Antibody Fv variants against a Vibrio plasmid stabilization protein

The target is a plasmid stabilization protein from Vibrio.

Target sequence: MEVIFTEMAVNCLLEIESLAVENHSEEQVAAFTEGLVNRNYDAISEDPERYRYNPTLLDFGVKFRERLDSSYRCLYEIIDNKAYVMLVLHTKQDLISALYRHQIIKGFN

Starting design: VH: QLQLQESGPGLVKPSETLTLTCTVSGGSVLRPLYLLVWIRQPPGKGLEWIGHIINPELPNYNPSLKSRVTVSVDTSKNQFSLKLNSVAATDTALYYCARARLSKNAQYFDIWGQGTLVTVSS VL: QSALTQPASVSGSPGQSITISCTGTSSDIGGYDSVSWYQQHPGKAPELMIYKVSKRPSGVSDRFSGSKSGNTASLTISGLQAEDEADYYCSSINDNDQVVFGGGTKLTVL

This is the structural model for those sequences.
Amino acid sequence: MEVIFTEMAVNCLLEIESLAVENHSEEQVAAFTEGLVNRNYDAISEDPERYRYNPTLLDFGVKFRERLDSSYRCLYEIIDNKAYVMLVLHTKQDLISALYRHQIIKGFN
Amino acid sequence: QLQLQESGPGLVKPSETLTLTCTVSGGSVLRPLYLLVWIRQPPGKGLEWIGHIINPELPNYNPSLKSRVTVSVDTSKNQFSLKLNSVAATDTALYYCARARLSKNAQYFDIWGQGTLVTVSS
Amino acid sequence: QSALTQPASVSGSPGQSITISCTGTSSDIGGYDSVSWYQQHPGKAPELMIYKVSKRPSGVSDRFSGSKSGNTASLTISGLQAEDEADYYCSSINDNDQVVFGGGTKLTVL
């Protein structure tokens, strides 16, 4: 299945790199994010329905599937036989705050 | 190793459409954090950015060429293409396919093809 | 016309240091650390020498260094060698997500 990283997902990856370069070389940071991207791309492309829905997001009415890798959540949605990677977030990040920050959901309650 | 190979006609007549193809080997034509980019260099002159794709739905073009240029991706053939309409003698150039690495507020071209010369002549 | 201004040519003798300037606007250079430098030998594709103002890719000699002050970026080549004779281009991405190049500088090693 074709896998597409959305502009939001690319921005998440650039944020990960910006924070990591404070404590790591740019070469180490690039290798980490490229590895994270490639492993998620290949896994989701091979079997996009293998990974379960994130239960916290599901309770909020957001049906994103989740693959965990290296303390990061790869959140994606299948639309018209394409897998759209919506967000890439550290497991310690607040999911609901991320949805509001990226305007995936609008307003409170 | 990722490699880029440009292909297309060496000679194109004025007012016709130029089509060039960049074949990607040793990697995917689409990967996050990277862009494929068309850049040209007229004989004896400098480099000119033509355009790129962030993904199949988000092209970005040089404003001076925007009305005549289209870039596209064929993931099944692992190819990145340029279409330039209504060519003139001023479109004679060496055309490069390049890969740009995205970083916050920066893009830099870390891999280049060898280039293909296109001459626009009657 | 090029959006970034470079001298048309510079020259130096083997062993000397030379500096190539690249000047733009705050939108082109001054606001961000986005400048990259490319070396192009005759008949060859450009090669990345410096990115993000001052970073060297793996395999590029530490004789090459980059800096920026205000709206001017600089490429410095120390210990000049005959193989450094080439054309050099600066590049940046501006506030409008457009890639801009300098006009190029021909380095001659005398």

All structures and binding outcomes here are computer predictions, not measurements.

Round 1 makes VH P32Q in CDR-H1 (numbering is sequential along each chain, and binder residues are marked VH or VL). The proline rests against target F5 and V37. The variant's predicted affinity is about the same as that of the starting design. Glutamine lies against the same residues, which suggests that its methylene groups can stand in for the proline ring. The mutation is not kept.

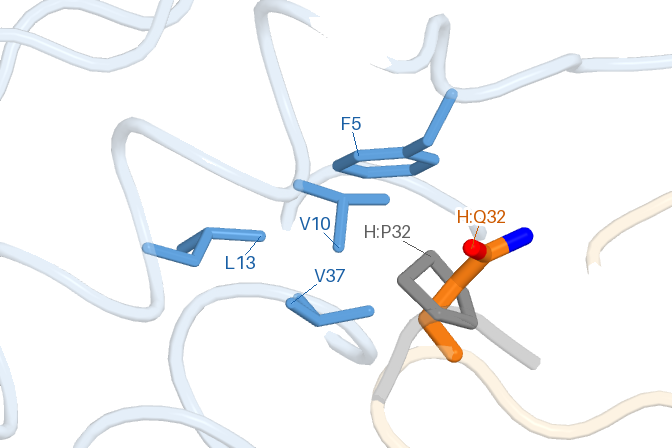
VH P32Q, with the old side chain in gray, the new one in orange, and target F5, V10, L13 and V37 in blue. Dashes in these pictures mark polar contacts in a single prediction; the discussion ignores those that don't recur across predictions.

Round 2 makes VL S58D in CDR-L2, where the serine only grazes target E27. In silico, the mutation should leave affinity about where it is. The aspartate puts a negative charge near that of target E27, but any repulsion seems to cost little, perhaps because water screens it at the edge of the interface. The serine stays.

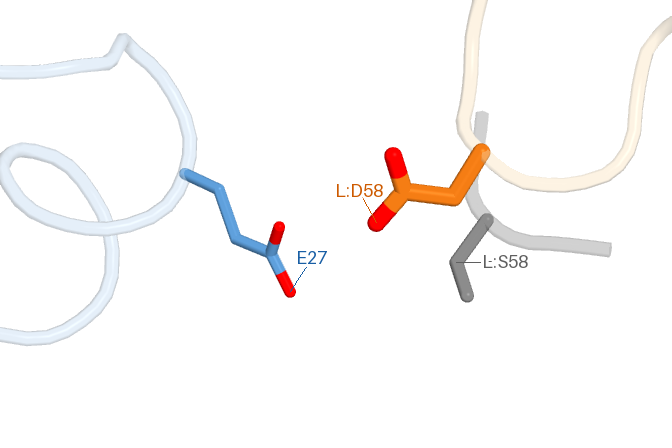
VL S58D beside target E27.

Round 3 makes VH L33F in CDR-H1, replacing a leucine that sits against target L14. What this produces is far weaker predicted binding. The variant cannot be placed reliably on the target, so the contacts of the phenylalanine are unknown. Both side chains are hydrophobic, so the likely trouble is the size and rigidity of the ring. The leucine is retained.

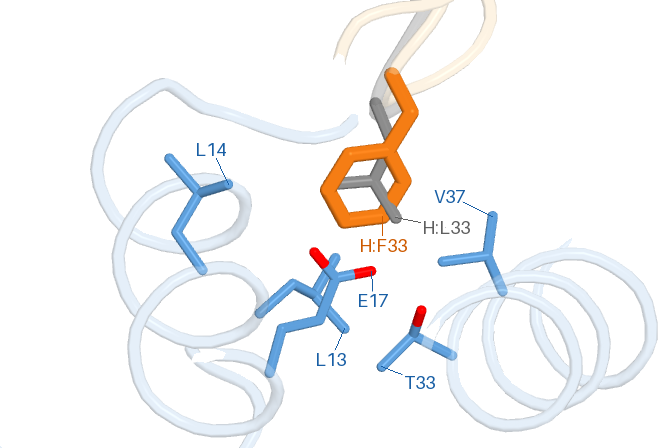
VH L33F among target L13, L14, E17, T33 and V37.

Round 4 combines VH P32Y and VH L33Y. The proline contacts target F5 and V37, and the leucine contacts target L14. With both mutations, the binder is expected to bind far worse than the starting design, and no dependable bound structure emerges. The effects cannot be separated, though round 3 suggests that a ring at VH position 33 could be enough to cause the loss. Neither is kept.

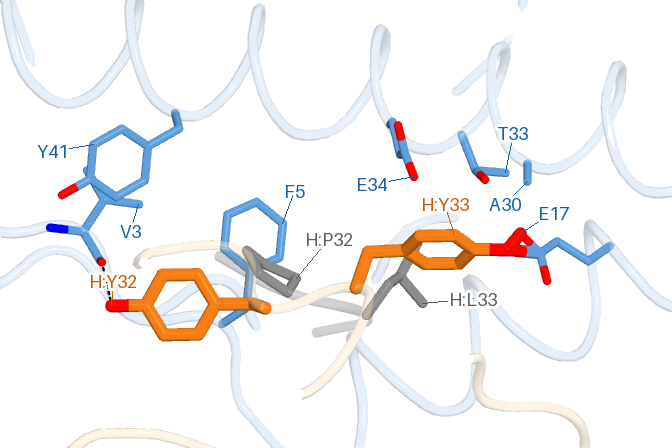
VH P32Y and VH L33Y, with target residues including F5, E17, T33, E34 and Y41.

Round 5 makes VH R101L in CDR-H3. The arginine forms salt bridges with target E17 and E34. Given this mutation, predicted binding drops sharply, and the arrangement of the complex becomes uncertain. Leucine is shorter and uncharged, so it probably leaves these acidic helix residues without a partner. The starting design remains the best so far.

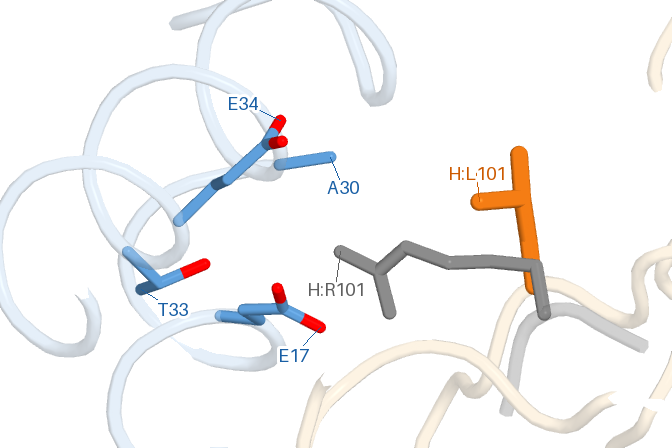
VH R101L with target E17, A30, T33 and E34.

Round 6 makes VH N105G, at a CDR-H3 asparagine with no lasting contact with the target. The variant's computed affinity is higher than that of the best design so far. Glycine has no regular contact either, but new ones appear in CDR-H2. VH N55 settles against target I4 and hydrogen-bonds to the backbone of target F5, while VH E57 forms a salt bridge with target K82. Glycine allows backbone shapes that are hard for other residues to adopt, so it may let the loop relax and the Fv sit differently. VH N105G is carried forward.

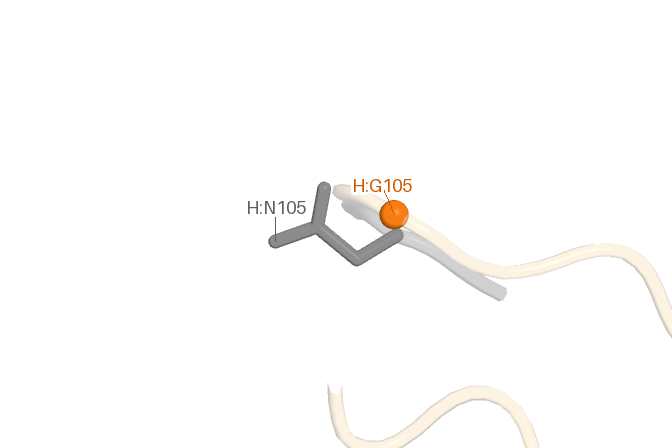
VH N105G, with no target residue close enough to be drawn.

Round 7 makes VH R101D, replacing the arginine that still pairs with target E17 and E34. In silico, this should lower affinity greatly relative to the best design so far. No trustworthy complex is obtained. Aspartate reverses the charge facing these glutamates, so repulsion probably adds to the loss of the salt bridges, although the leucine variant suggests that losing the arginine is damaging enough. The mutation is dropped.

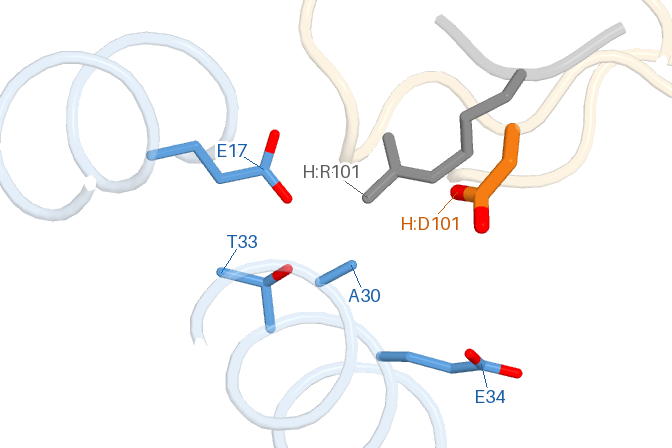
VH R101D with target E17, A30, T33 and E34.

Round 8 makes VH R31N in CDR-H1. The arginine hydrogen-bonds to target N38, lies against target Y41 and forms a salt bridge with target D42. What the mutation produces is tighter predicted binding. The asparagine merely brushes target N38, and contacts shift elsewhere. VH L33 moves from target L14 to target E34 and VH L102 takes over target L14. VH L33 also reaches target V37, while VH N55 loses its hold on target I4 and F5. One reading is that the arginine's polar contacts are worth less than the packing that a shorter residue permits. VH R31N is carried forward.

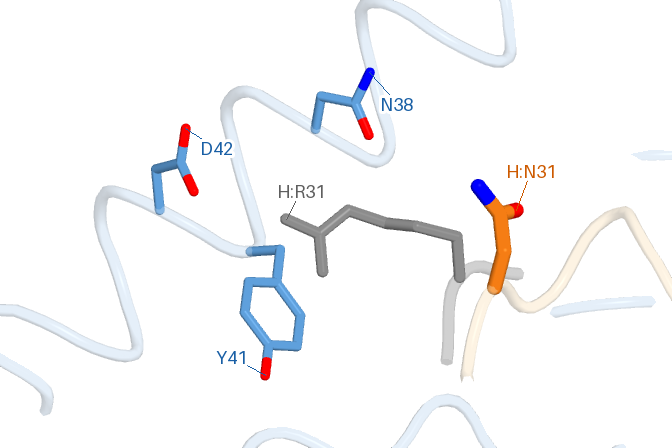
VH R31N with target N38, Y41 and D42.

Round 9 makes VL S58W, at a serine that now has no consistent contact with the target. With this mutation, the binder is expected to bind about as well as the best design so far. Even tryptophan finds no stable partner here. Together with the aspartate result, this suggests that the position lies outside the working interface. The serine stays.

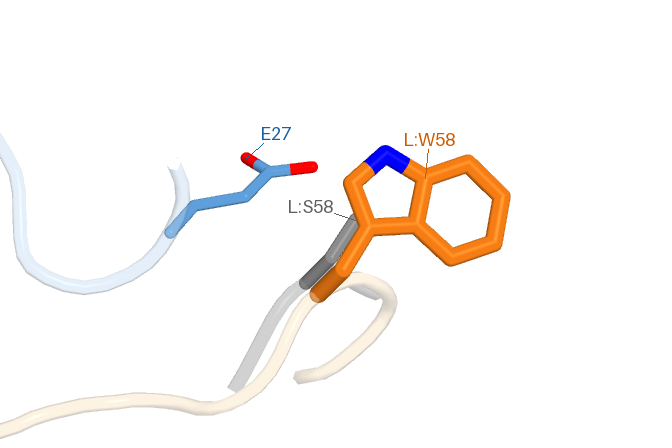
VL S58W near target E27.

Round 10 combines VH L36S in CDR-H1 with VH I54L in CDR-H2. Neither original residue touches the target consistently. Given the pair, modelled binding rises above that of the best design so far. The serine still makes no regular contact, and the new leucine only skims target V10. Nearby, VH P32 gains contact with target L13, VH N55 regains its hydrogen bond to the backbone of target F5, and VH E57 hydrogen-bonds to target Y84. The benefit may come from repositioning the loops, but it cannot be assigned to either mutation alone. Both are carried forward.

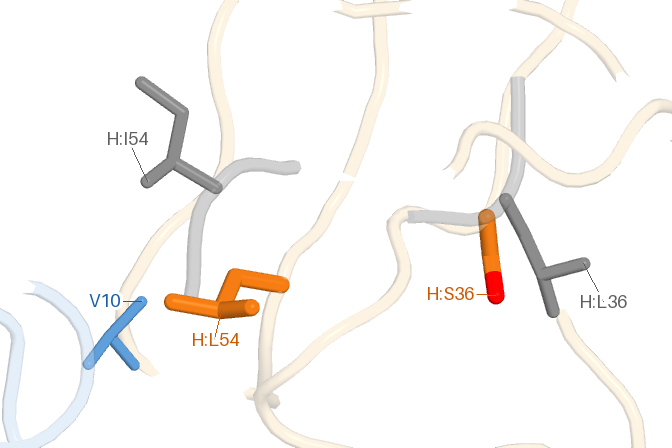
VH L36S and VH I54L, shown with target V10.

Round 11 makes VH R101F. In the current design, the arginine's salt bridge is with target E17. The variant's predicted affinity is far lower than that of the best design so far, and its position on the target is unresolved. Phenylalanine offers bulk without charge. As with leucine and aspartate, the likely problem is the absence of a long, positive side chain facing the acidic surface. The arginine is retained.

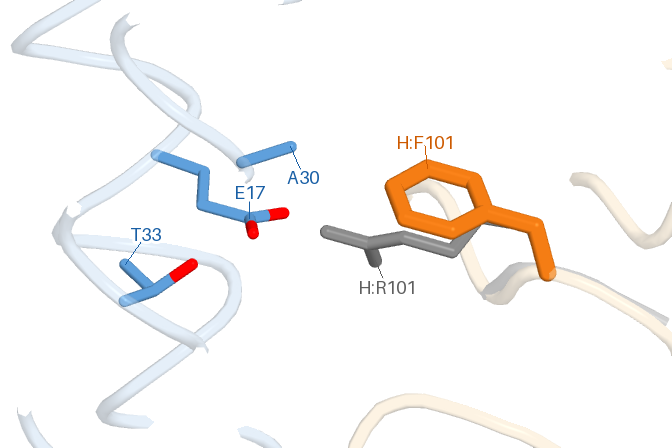
VH R101F with target E17, A30 and T33.

Round 12 makes VH S103G in CDR-H3, where the serine lightly touches target L14. In silico, the mutation should not appreciably alter affinity. Glycine keeps the same marginal contact, and VH P32 loses its contact with target L13. Neither that contact nor the serine hydroxyl appears to contribute much. The mutation is not kept.

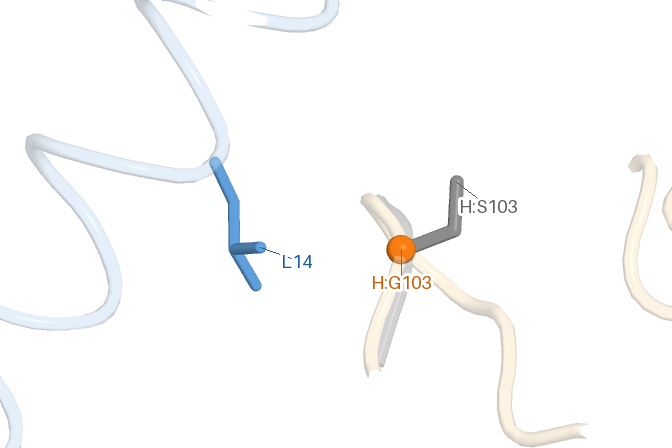
VH S103G beside target L14.

Round 13 makes VL K55V in CDR-L2, replacing a lysine that leans on target E26. The result is essentially unaltered predicted binding. Valine leans on the same glutamate, so the lysine's charge seems unnecessary. VH R101 gains a hydrogen bond to target T33 and VL K52 adds packing against target E26, while VH P32 loses target L13 and VH N55 loses its bond to the target F5 backbone. These shifts may roughly cancel. The lysine stays.

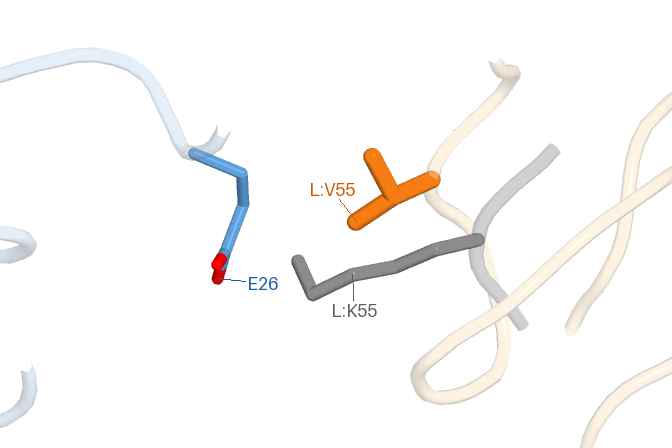
VL K55V beside target E26.

Round 14 combines VH L102I in CDR-H3 with VL K52R in CDR-L2. The leucine rests on target L14, and the lysine forms a salt bridge with target E26. If both mutations are made, the binder is predicted to bind worse than the best design so far. Isoleucine and arginine keep the same interactions, so the contacts do not explain the loss. Isoleucine's branching near the backbone or arginine's larger head group might fit less well, but neither is tested alone. Both are dropped.

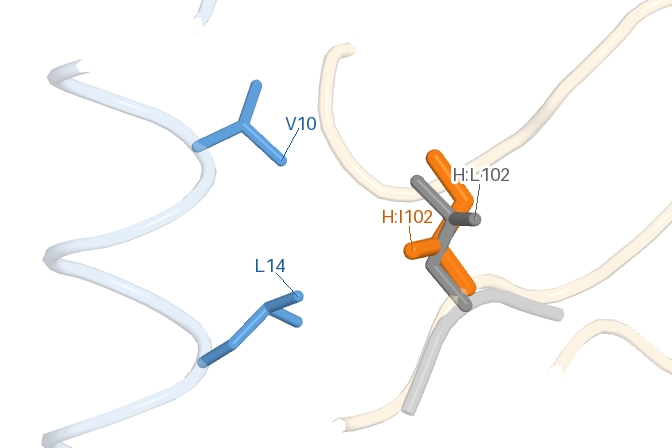
VH L102I with target V10 and L14.

Round 15 combines VH L33R in CDR-H1 with VH N55S in CDR-H2. The leucine now nestles among target L13, T33, E34 and V37, and the asparagine hydrogen-bonds to the backbone of target F5. Given these mutations, computed binding drops steeply, leaving no reliable structure to inspect. A long, charged side chain plausibly fits poorly in the leucine's largely nonpolar site, and serine may be too short to reach the target backbone. Either or both could be responsible, and neither is kept.

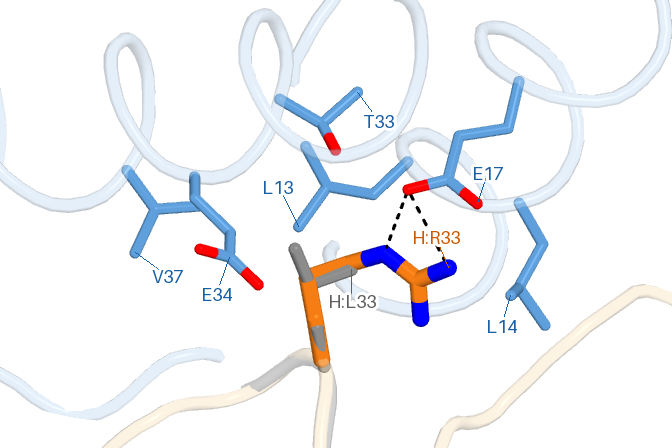
VH L33R among target L13, L14, E17, T33, E34 and V37.

Round 16 makes VH F109V, at a CDR-H3 phenylalanine with no persistent target contact. The variant's predicted affinity is about the same as that of the best design so far. Valine also stays clear of the target, and the loop apparently tolerates the smaller side chain. The mutation is not kept.

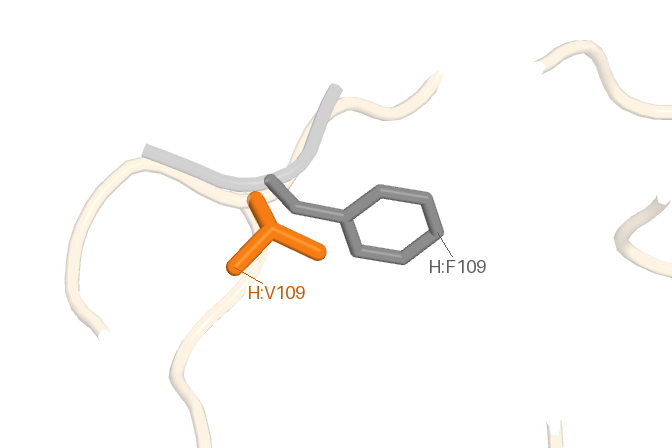
VH F109V, with no target residue near enough to be shown.

The best design overall is the one from round 10, which carries VH R31N, L36S, I54L and N105G with VL unchanged. It is predicted to bind far better than the starting design, and its interface is modelled with confidence.

Final design: VH: QLQLQESGPGLVKPSETLTLTCTVSGGSVLNPLYLSVWIRQPPGKGLEWIGHILNPELPNYNPSLKSRVTVSVDTSKNQFSLKLNSVAATDTALYYCARARLSKGAQYFDIWGQGTLVTVSS VL: QSALTQPASVSGSPGQSITISCTGTSSDIGGYDSVSWYQQHPGKAPELMIYKVSKRPSGVSDRFSGSKSGNTASLTISGLQAEDEADYYCSSINDNDQVVFGGGTKLTVL

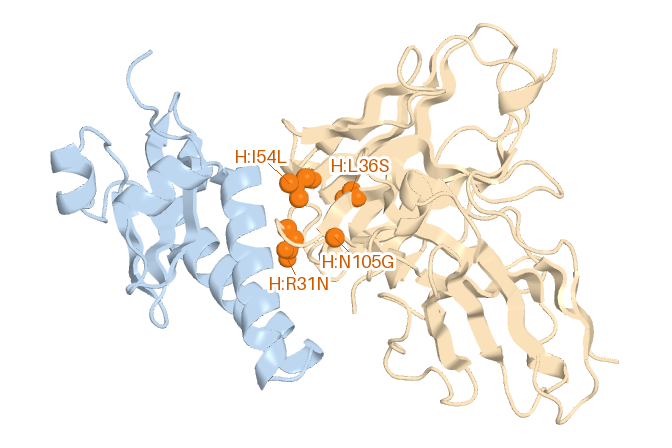
The whole final complex, with the target in pale blue, the binder in pale orange and the side chains that differ from the start as orange spheres.

The predictions favor a binder that covers the target's nonpolar patch with moderately sized aliphatic side chains. VH L33 sits among target L13, T33, E34 and V37, VH P32 meets target F5, L13 and V37, and VH L102 covers target L14. Leucine is favored at VH position 33, while VH position 32 also accepts glutamine.

They also favor positive charge facing the target's glutamates, most clearly VH R101 against target E17. VH K104 pairs with target E15 and VL K52 with target E26, though neither is varied alone, and VH Y34 lies against target E34. Along the target's strands the modelled partners are polar: VH N55 bonds to the backbone of target F5, and VH E57 engages target K82 and Y84. Residues with little direct contact seem to matter too, with asparagine favored at VH position 31, glycine at VH position 105, and VH S36 and L54 as a pair.

The predictions argue against hydrophobic or acidic replacements for VH R101, an aromatic ring at VH position 33, and the combinations of VH L33R with VH N55S and VH L102I with VL K52R. The substitutions tried at VL K55, VL S58, VH S103 and VH F109 make little difference to predicted binding.